Mutating a minibinder against the cell shape determination protein CcmA

The starting design is a 67-residue minibinder that lies along a stretch of strands in CcmA from a Gammaproteobacteria bacterium.

Target: MIGRGKKTRTARVDTVIGKTTSITGDLNFDGSLHVEGTIVGNVKSSSDENSTLVLDEDGMIEGEIDVANIIINGTVLGNIHSRGHAELMAKARIKGTVYYNLIEMAVGSEVNGNLVHSQEEQLGSVEYLDTGSNSETKS

Starting binder: SRFILRGPSPEMSPEEYMEKFKEFMEEASLKMLETIRNNFENLTQHLSPEQREELMKYLEEVIARKQ

Computed backbone of the complex, before any changes:
């Protein structure tokens, strides 16, 4: 039989910050970062569109987050820049501004601050009136 | 329940977006409703002026019902 995967290290989760861990300072990561503890500092991923931050219910981040994809179920004190997909789960508590491209918010989530849509979308759908400068109408 | 916000895109019709938004509003906390009101233009920039007016009236009604 195959109890494979148990003893082999698979790269399914690249980094875990456990509940009893506290980090002061900036964190740069690639791939998938799961935070169950506390970070006081900025959290940034490479510009990889697949990088993901998962903040667990007990986790807290105080600082700036710049990560393509986020799944928040804990506390953030600071601003978030999510170039891909932002998911705020029911226990998410955010104080600051969330800059998003695509956001999904569960009932129960709370944002005390601003929600700002970033214009990082596909080019083919950008035309809803930026062509207003074409109108040249002085009228 | 959830709703999805994204920039101008053909993936969700304005009517579908409004329905999902209203469903979310009915269950959202007052604090989240206040955040939505304060960020209304950012959350509705892909809607027509008439649709935005309708949605704002709905939001105000929900807020009034919860307080």
């Amino acid at each position: 039989m195959i109890g494979r995967g148990k003893k082999t290290r698979t790269a399914r989760v690249d980094t875990v910050i456990g509940k009893t861990t506290s980090i002061t300072g900036d964190l740069n990561f690639d791939g998938s970062l799961h935070v169950e503890g506390t970070i006081v500092g900025n959290v940034k991923s490479s510009s990889d569109e697949n990088s993901t931050l998962v903040l667990d219910e007990d986790g807290m981040i105080e600082g700036e987050i710049d990560v393509a994809n986020i799944i928040i179920n804990g506390t953030v004190l600071g601003n978030i820049h999510s170039r891909g997909h932002a998911e705020l789960m029911a226990k998410a508590r955010i104080k600051g501004t969330v800059y998003y491209n695509l956001i999904e918010m569960a009932v129960g989530s709370e944002v005390n601050g601003n929600l700002v849509h970033s214009q990082e979308e596909q080019l083919g759908s950008v035309e809803y009136l930026d062509t207003g400068s074409n109108s040249e109408t002085k009228s | 329940s959830r709703f999805i916000l994204r920039g101008p895109s053909p993936e969700m019709s304005p009517e579908e977006y409004m329905e999902k938004f209203k469903e979310f509003m009915e269950e959202a906390s007052l604090k989240m409703l206040e955040t939505i009101r304060n960020n209304f233009e950012n959350l509705t920039q892909h809607l027509s002026p008439e649709q935005r007016e309708e949605l704002m009236k709905y939001l105000e009604e929900v807020i009034a019902r919860k307080q």

The binder's N-terminal segment forms backbone hydrogen bonds with target I103, M105 and V107. Its first helix rests on target M105 through V107, and its second follows E110 through L115. All structures and binding effects here are computed, not measured. Each variant is built on the incumbent, the best design so far.

F3Y alters a binder residue whose backbone pairs with target M105. For binding, the mutation is predicted to be detrimental. The pose shifts, and Y3 instead pairs with and packs against V107. The added hydroxyl may favor a different alignment of the strand.

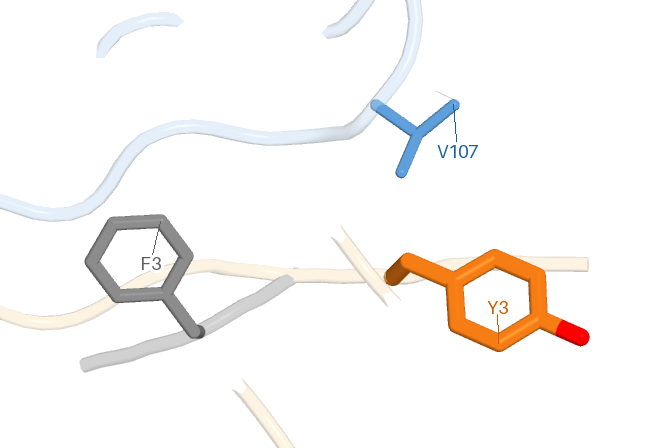
F3Y near target V107, with the old binder overlaid on the new pose; close-ups show the old side chain gray, the new orange and target residues blue. Here and below, any dashes link polar atoms that lie close in one sampled model; the text goes by what most predictions agree on, which may be fewer bonds.

P8E replaces a loop proline that has no consistent target contact. The predicted affinity trails the incumbent's. The variant cannot be placed with confidence, so contacts offer no explanation; proline's rigidity may help shape this loop.

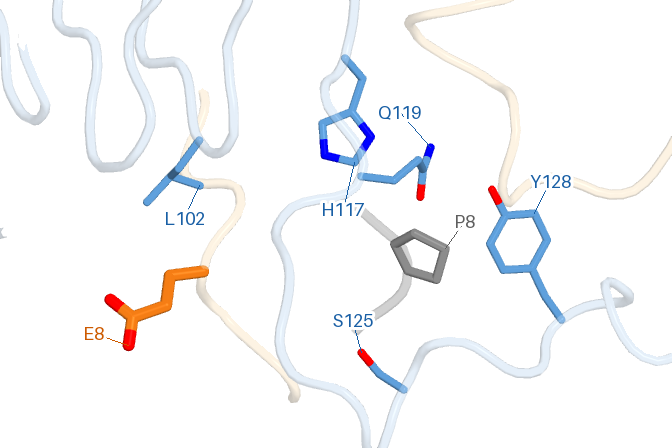
P8E overlaid on the earlier design's pose, with target L102, H117, Q119, S125 and Y128.

N39S shortens a second-helix residue that hydrogen-bonds to the backbone of target G113 and L115 and packs against N114 and L115. Relative to the incumbent, this gives a far better predicted binder, and it is kept. Serine retains just the L115 contacts, while binder S29 gains a hydrogen bond to E110, M32 reaches V111, and N42 gains a backbone bond to Y100. The smaller side chain probably lets the whole helix settle more snugly.

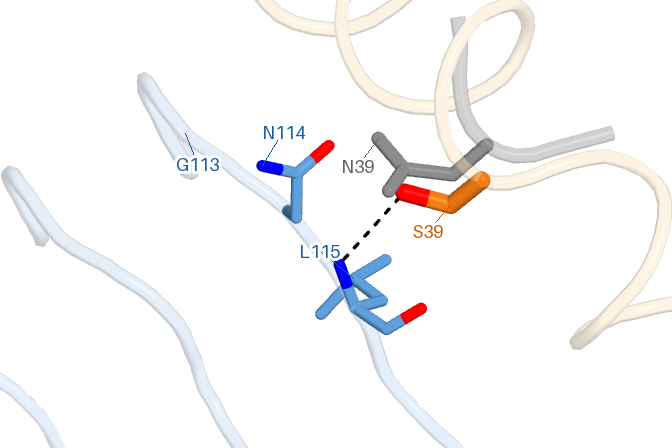
N39S beside target G113, N114 and L115.

I4L changes a strand residue that packs against target E104. The modelled effect on binding is unfavorable. Leucine only grazes I103, E104 and M105, and binder N42 loses its backbone bond to Y100. Isoleucine's beta branching may suit the strand better.

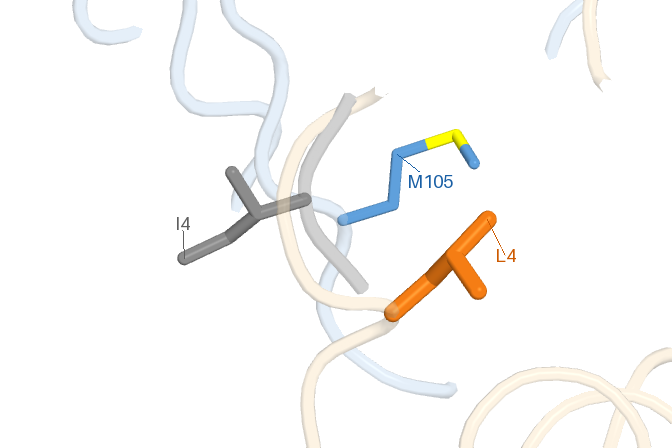
I4L near target M105, with the old binder overlaid on the new pose.

N42G removes a side chain from a residue that contacts target V116 and hydrogen-bonds to Y100 and H117. The computed affinity roughly equals the incumbent's, and the incumbent stays. Glycine keeps the backbone bond to Y100, though the other two contacts go and binder T35 and L43 lose their packing on L115. The asparagine side chain appears dispensable here.

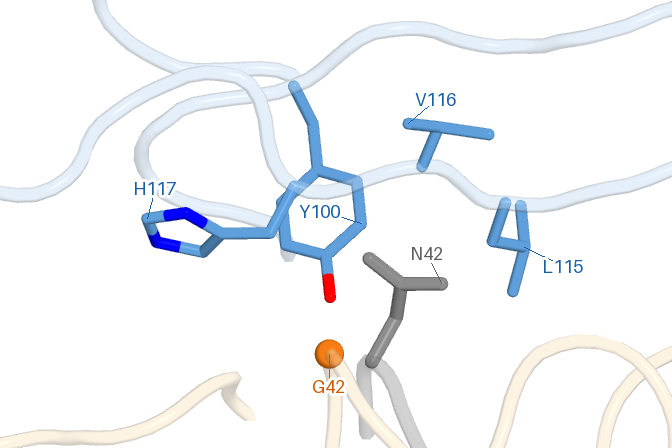
N42G with target Y100, L115, V116 and H117.

T35V alters a threonine that hydrogen-bonds to the backbone of target V111 and packs against V111 and L115. The variant is predicted to bind far more poorly. No reliable pose emerges. Valine has nearly the same shape but a methyl in place of the hydroxyl, which suggests that the hydrogen bond is essential.

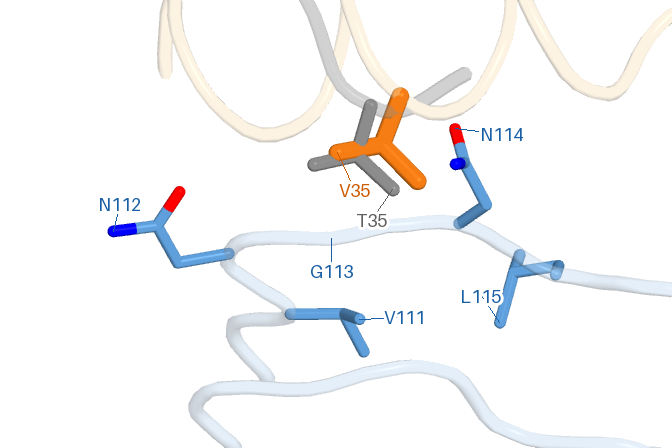
T35V alongside target V111 through L115.

E27W enlarges a first-helix residue lying against target V107. For binding, it is expected to be strongly detrimental. Tryptophan covers M105, A106 and V107, but the pose moves. Although binder I4 gains L102, F24 leaves V107, and both S29 and M32 leave E110. The bulky ring seems to win its contacts by displacing its neighbors.

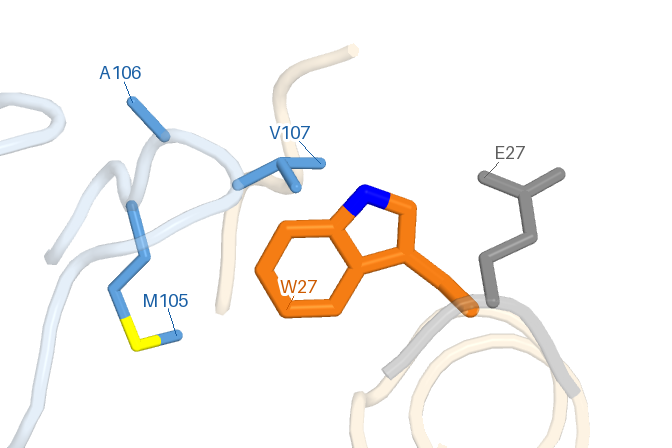
E27W against target M105, A106 and V107, with the old binder overlaid on the new pose.

S1A+I4L+E27D changes residues that, respectively, brush target A106 and V107, pack on E104, and pack on V107. The predicted affinity falls short of the incumbent's. A1 still brushes V107, and L4 and D27 keep their partners, but N42 again loses its bond to Y100. I4L did the same alone and may be responsible; the other two mutations cannot be judged separately.

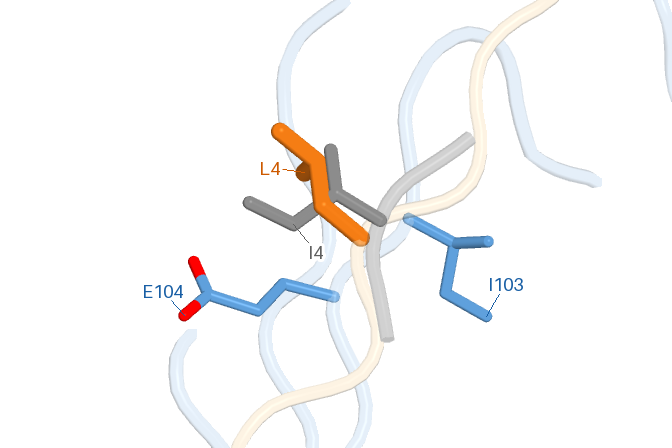
I4L beside target I103 and E104.

E27R+S29A+N42R replaces a contact with target V107, a hydrogen-bond partner of E110, and the residue spanning Y100, V116 and H117. Relative to the incumbent, the result is a much poorer predicted binder. Its placement is uncertain. Losing the serine hydroxyl or accommodating either long, charged arginine could be the cause.

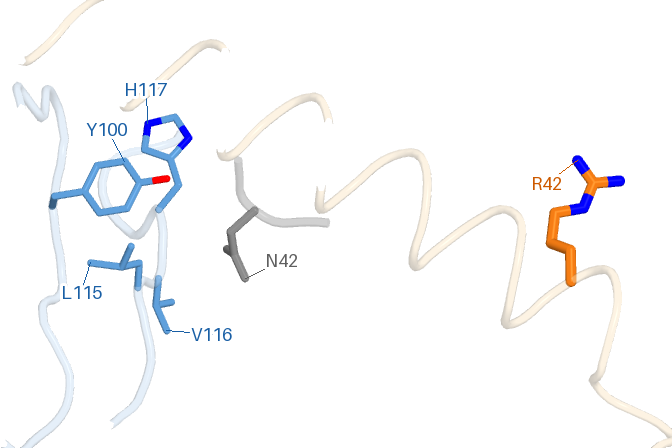
N42R overlaid on the earlier design's pose, with target Y100, L115, V116 and H117.

K31S trims a second-helix lysine that only skims target V111 and N112. The computed effect is beneficial, and this variant becomes the incumbent. Serine has only marginal contact with E110 and V111, so the contacts do not explain the gain. A short, neutral side chain may simply fit this edge more easily.

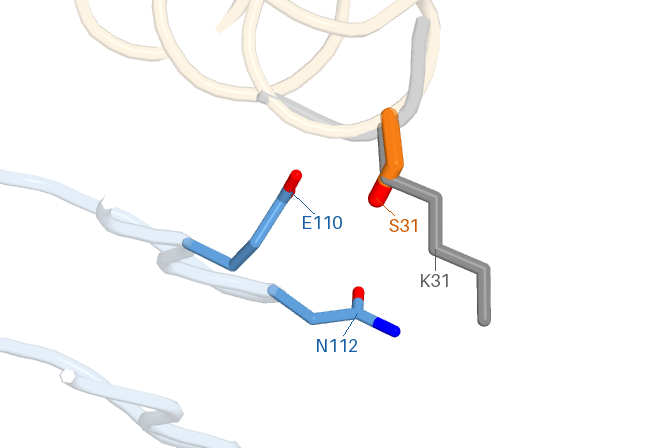
K31S near target E110 and N112.

S31E puts an acid at that same position, where serine brushes target E110 and V111. The modelled affinity trails the incumbent's. The glutamate sits close to E110, and like-charge repulsion is a plausible cause. Farther along, binder N42 loses Y100 and Q45 loses its hydrogen bond and packing with H117.

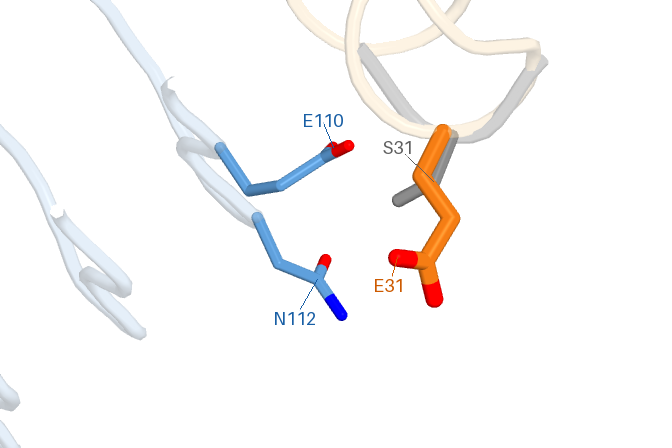
S31E near target E110 and N112.

L5N makes polar a strand residue that now packs against target M105. The variant is a far poorer predicted binder than the incumbent. Asparagine finds no lasting contact, the pose shifts, binder T35 and L43 leave L115, and N42 leaves Y100. Leucine's hydrophobic packing probably steadies the whole arrangement.

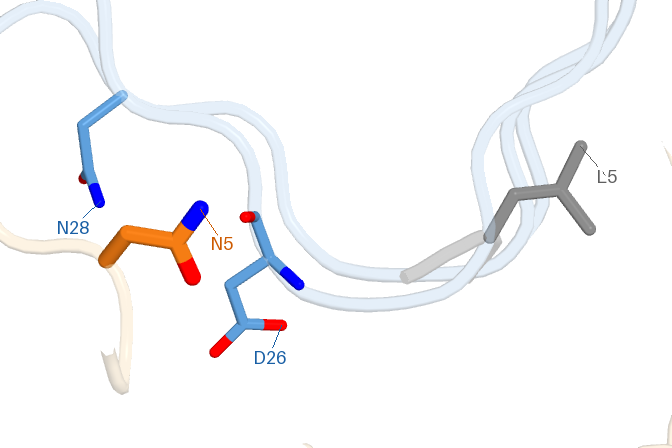
L5N with target D26 and N28, the old binder overlaid on the new pose.

N38Y replaces a second-helix residue in slight contact with target N114. For binding, the mutation is predicted to be highly detrimental. Tyrosine packs against N114, but binder N42 loses its hydrogen bond to H117 and Q45 stops packing there. The ring may prop the end of the helix away from the target.

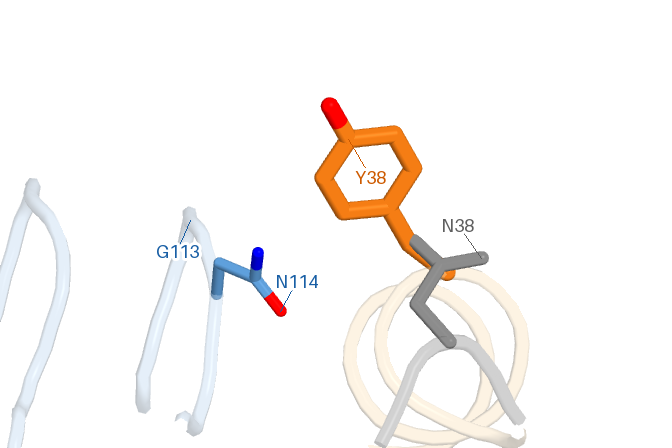
N38Y beside target G113 and N114.

G7V adds a side chain to a strand position with no regular target contact. The expected affinity exceeds the incumbent's, and the mutation is carried forward. Valine packs against target Y100 and I103 and pairs its backbone with I103. Binder I4 and F24 gain A106 and P8 gains L102, though M32 loses M105. Replacing flexible glycine with a strand-favoring hydrophobe likely firms up the pairing.

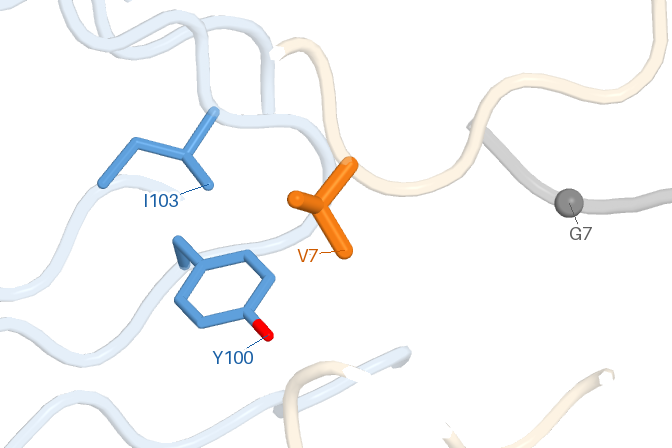
G7V against target Y100 and I103, with the old binder overlaid on the new pose.

T35V+S39N+N42G changes three second-helix residues that together hydrogen-bond to the target backbone at Y100, V111, G113, L115 and H117. Relative to the incumbent, predicted binding is far weaker. V35 keeps only its packing on L115, N39 bonds to L115 and packs on N114 and L115, G42 makes a backbone bond to E120, and binder L43 leaves L115. The single mutations point to T35V and the restored N39 as the likelier causes.

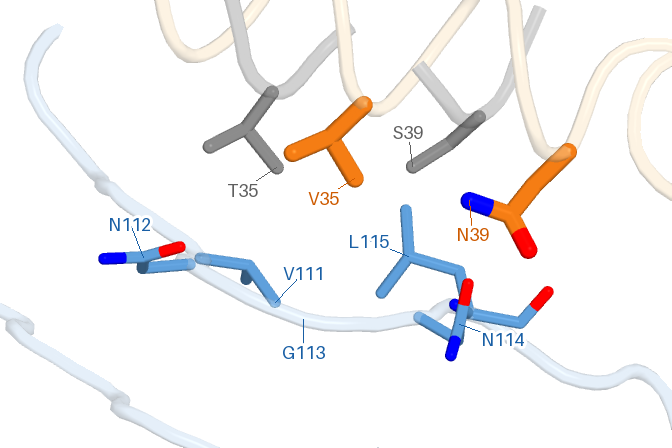
T35V and S39N alongside target V111 through L115.

A28I+E34Q+Q45E changes two residues without sustained target contacts and a loop glutamine that bonds to and packs against target H117. For binding, the combination is predicted to be beneficial, and it is kept. I28 packs against V107, Q34 remains unengaged, E45 retains both H117 contacts, and binder F24 loses A106. Added hydrophobic contact or an acid beside histidine could help, but no variant separates them.

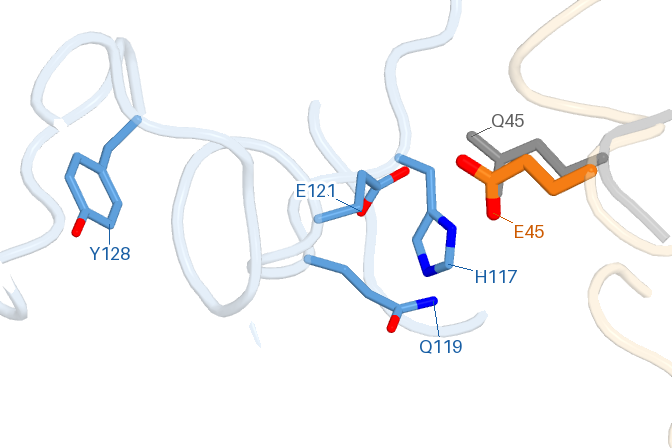
Q45E with target H117, Q119, E121 and Y128.

The best design overall carries G7V+A28I+K31S+E34Q+N39S+Q45E. It has a confidently modelled interface and is predicted to bind far better than the start.

Final binder: SRFILRVPSPEMSPEEYMEKFKEFMEEISLSMLQTIRNSFENLTEHLSPEQREELMKYLEEVIARKQ

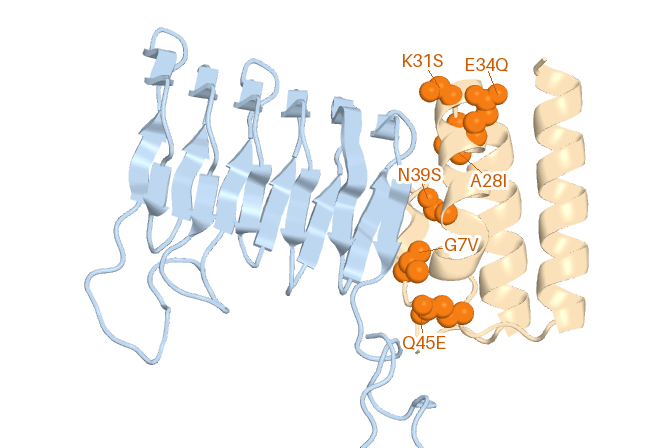
The final complex, with the target pale blue, the binder pale orange and side chains differing from the start as orange spheres.

The predictions favor a binder that pairs a strand with this target and seats a helix closely alongside. In the final model, binder F3, L5 and V7 pair with target V107, M105 and I103, a register two residues along from the start. This strand does best with phenylalanine at 3, beta-branched residues at 4 and 7, hydrophobic leucine at 5 and proline following at 8. Binder R6 forms a salt bridge with target E104, while F24, E27 and I28 gather around V107.

On the second helix, the models prefer small hydroxyl side chains, with T35 bonding to the backbone of target V111 and S39 to that of L115. Binder S29, M32 and L43 add contacts with E110, V111 and L115, and E45 meets H117. Position 42 makes many contacts yet tolerates glycine alone, and position 31 does best short and neutral. The predictions argue against losing the hydroxyl at 35, asparagine at 5 or 39, an acid at 31 beside target E110, and large aromatics at 27 or 38, whose new contacts come at the expense of others.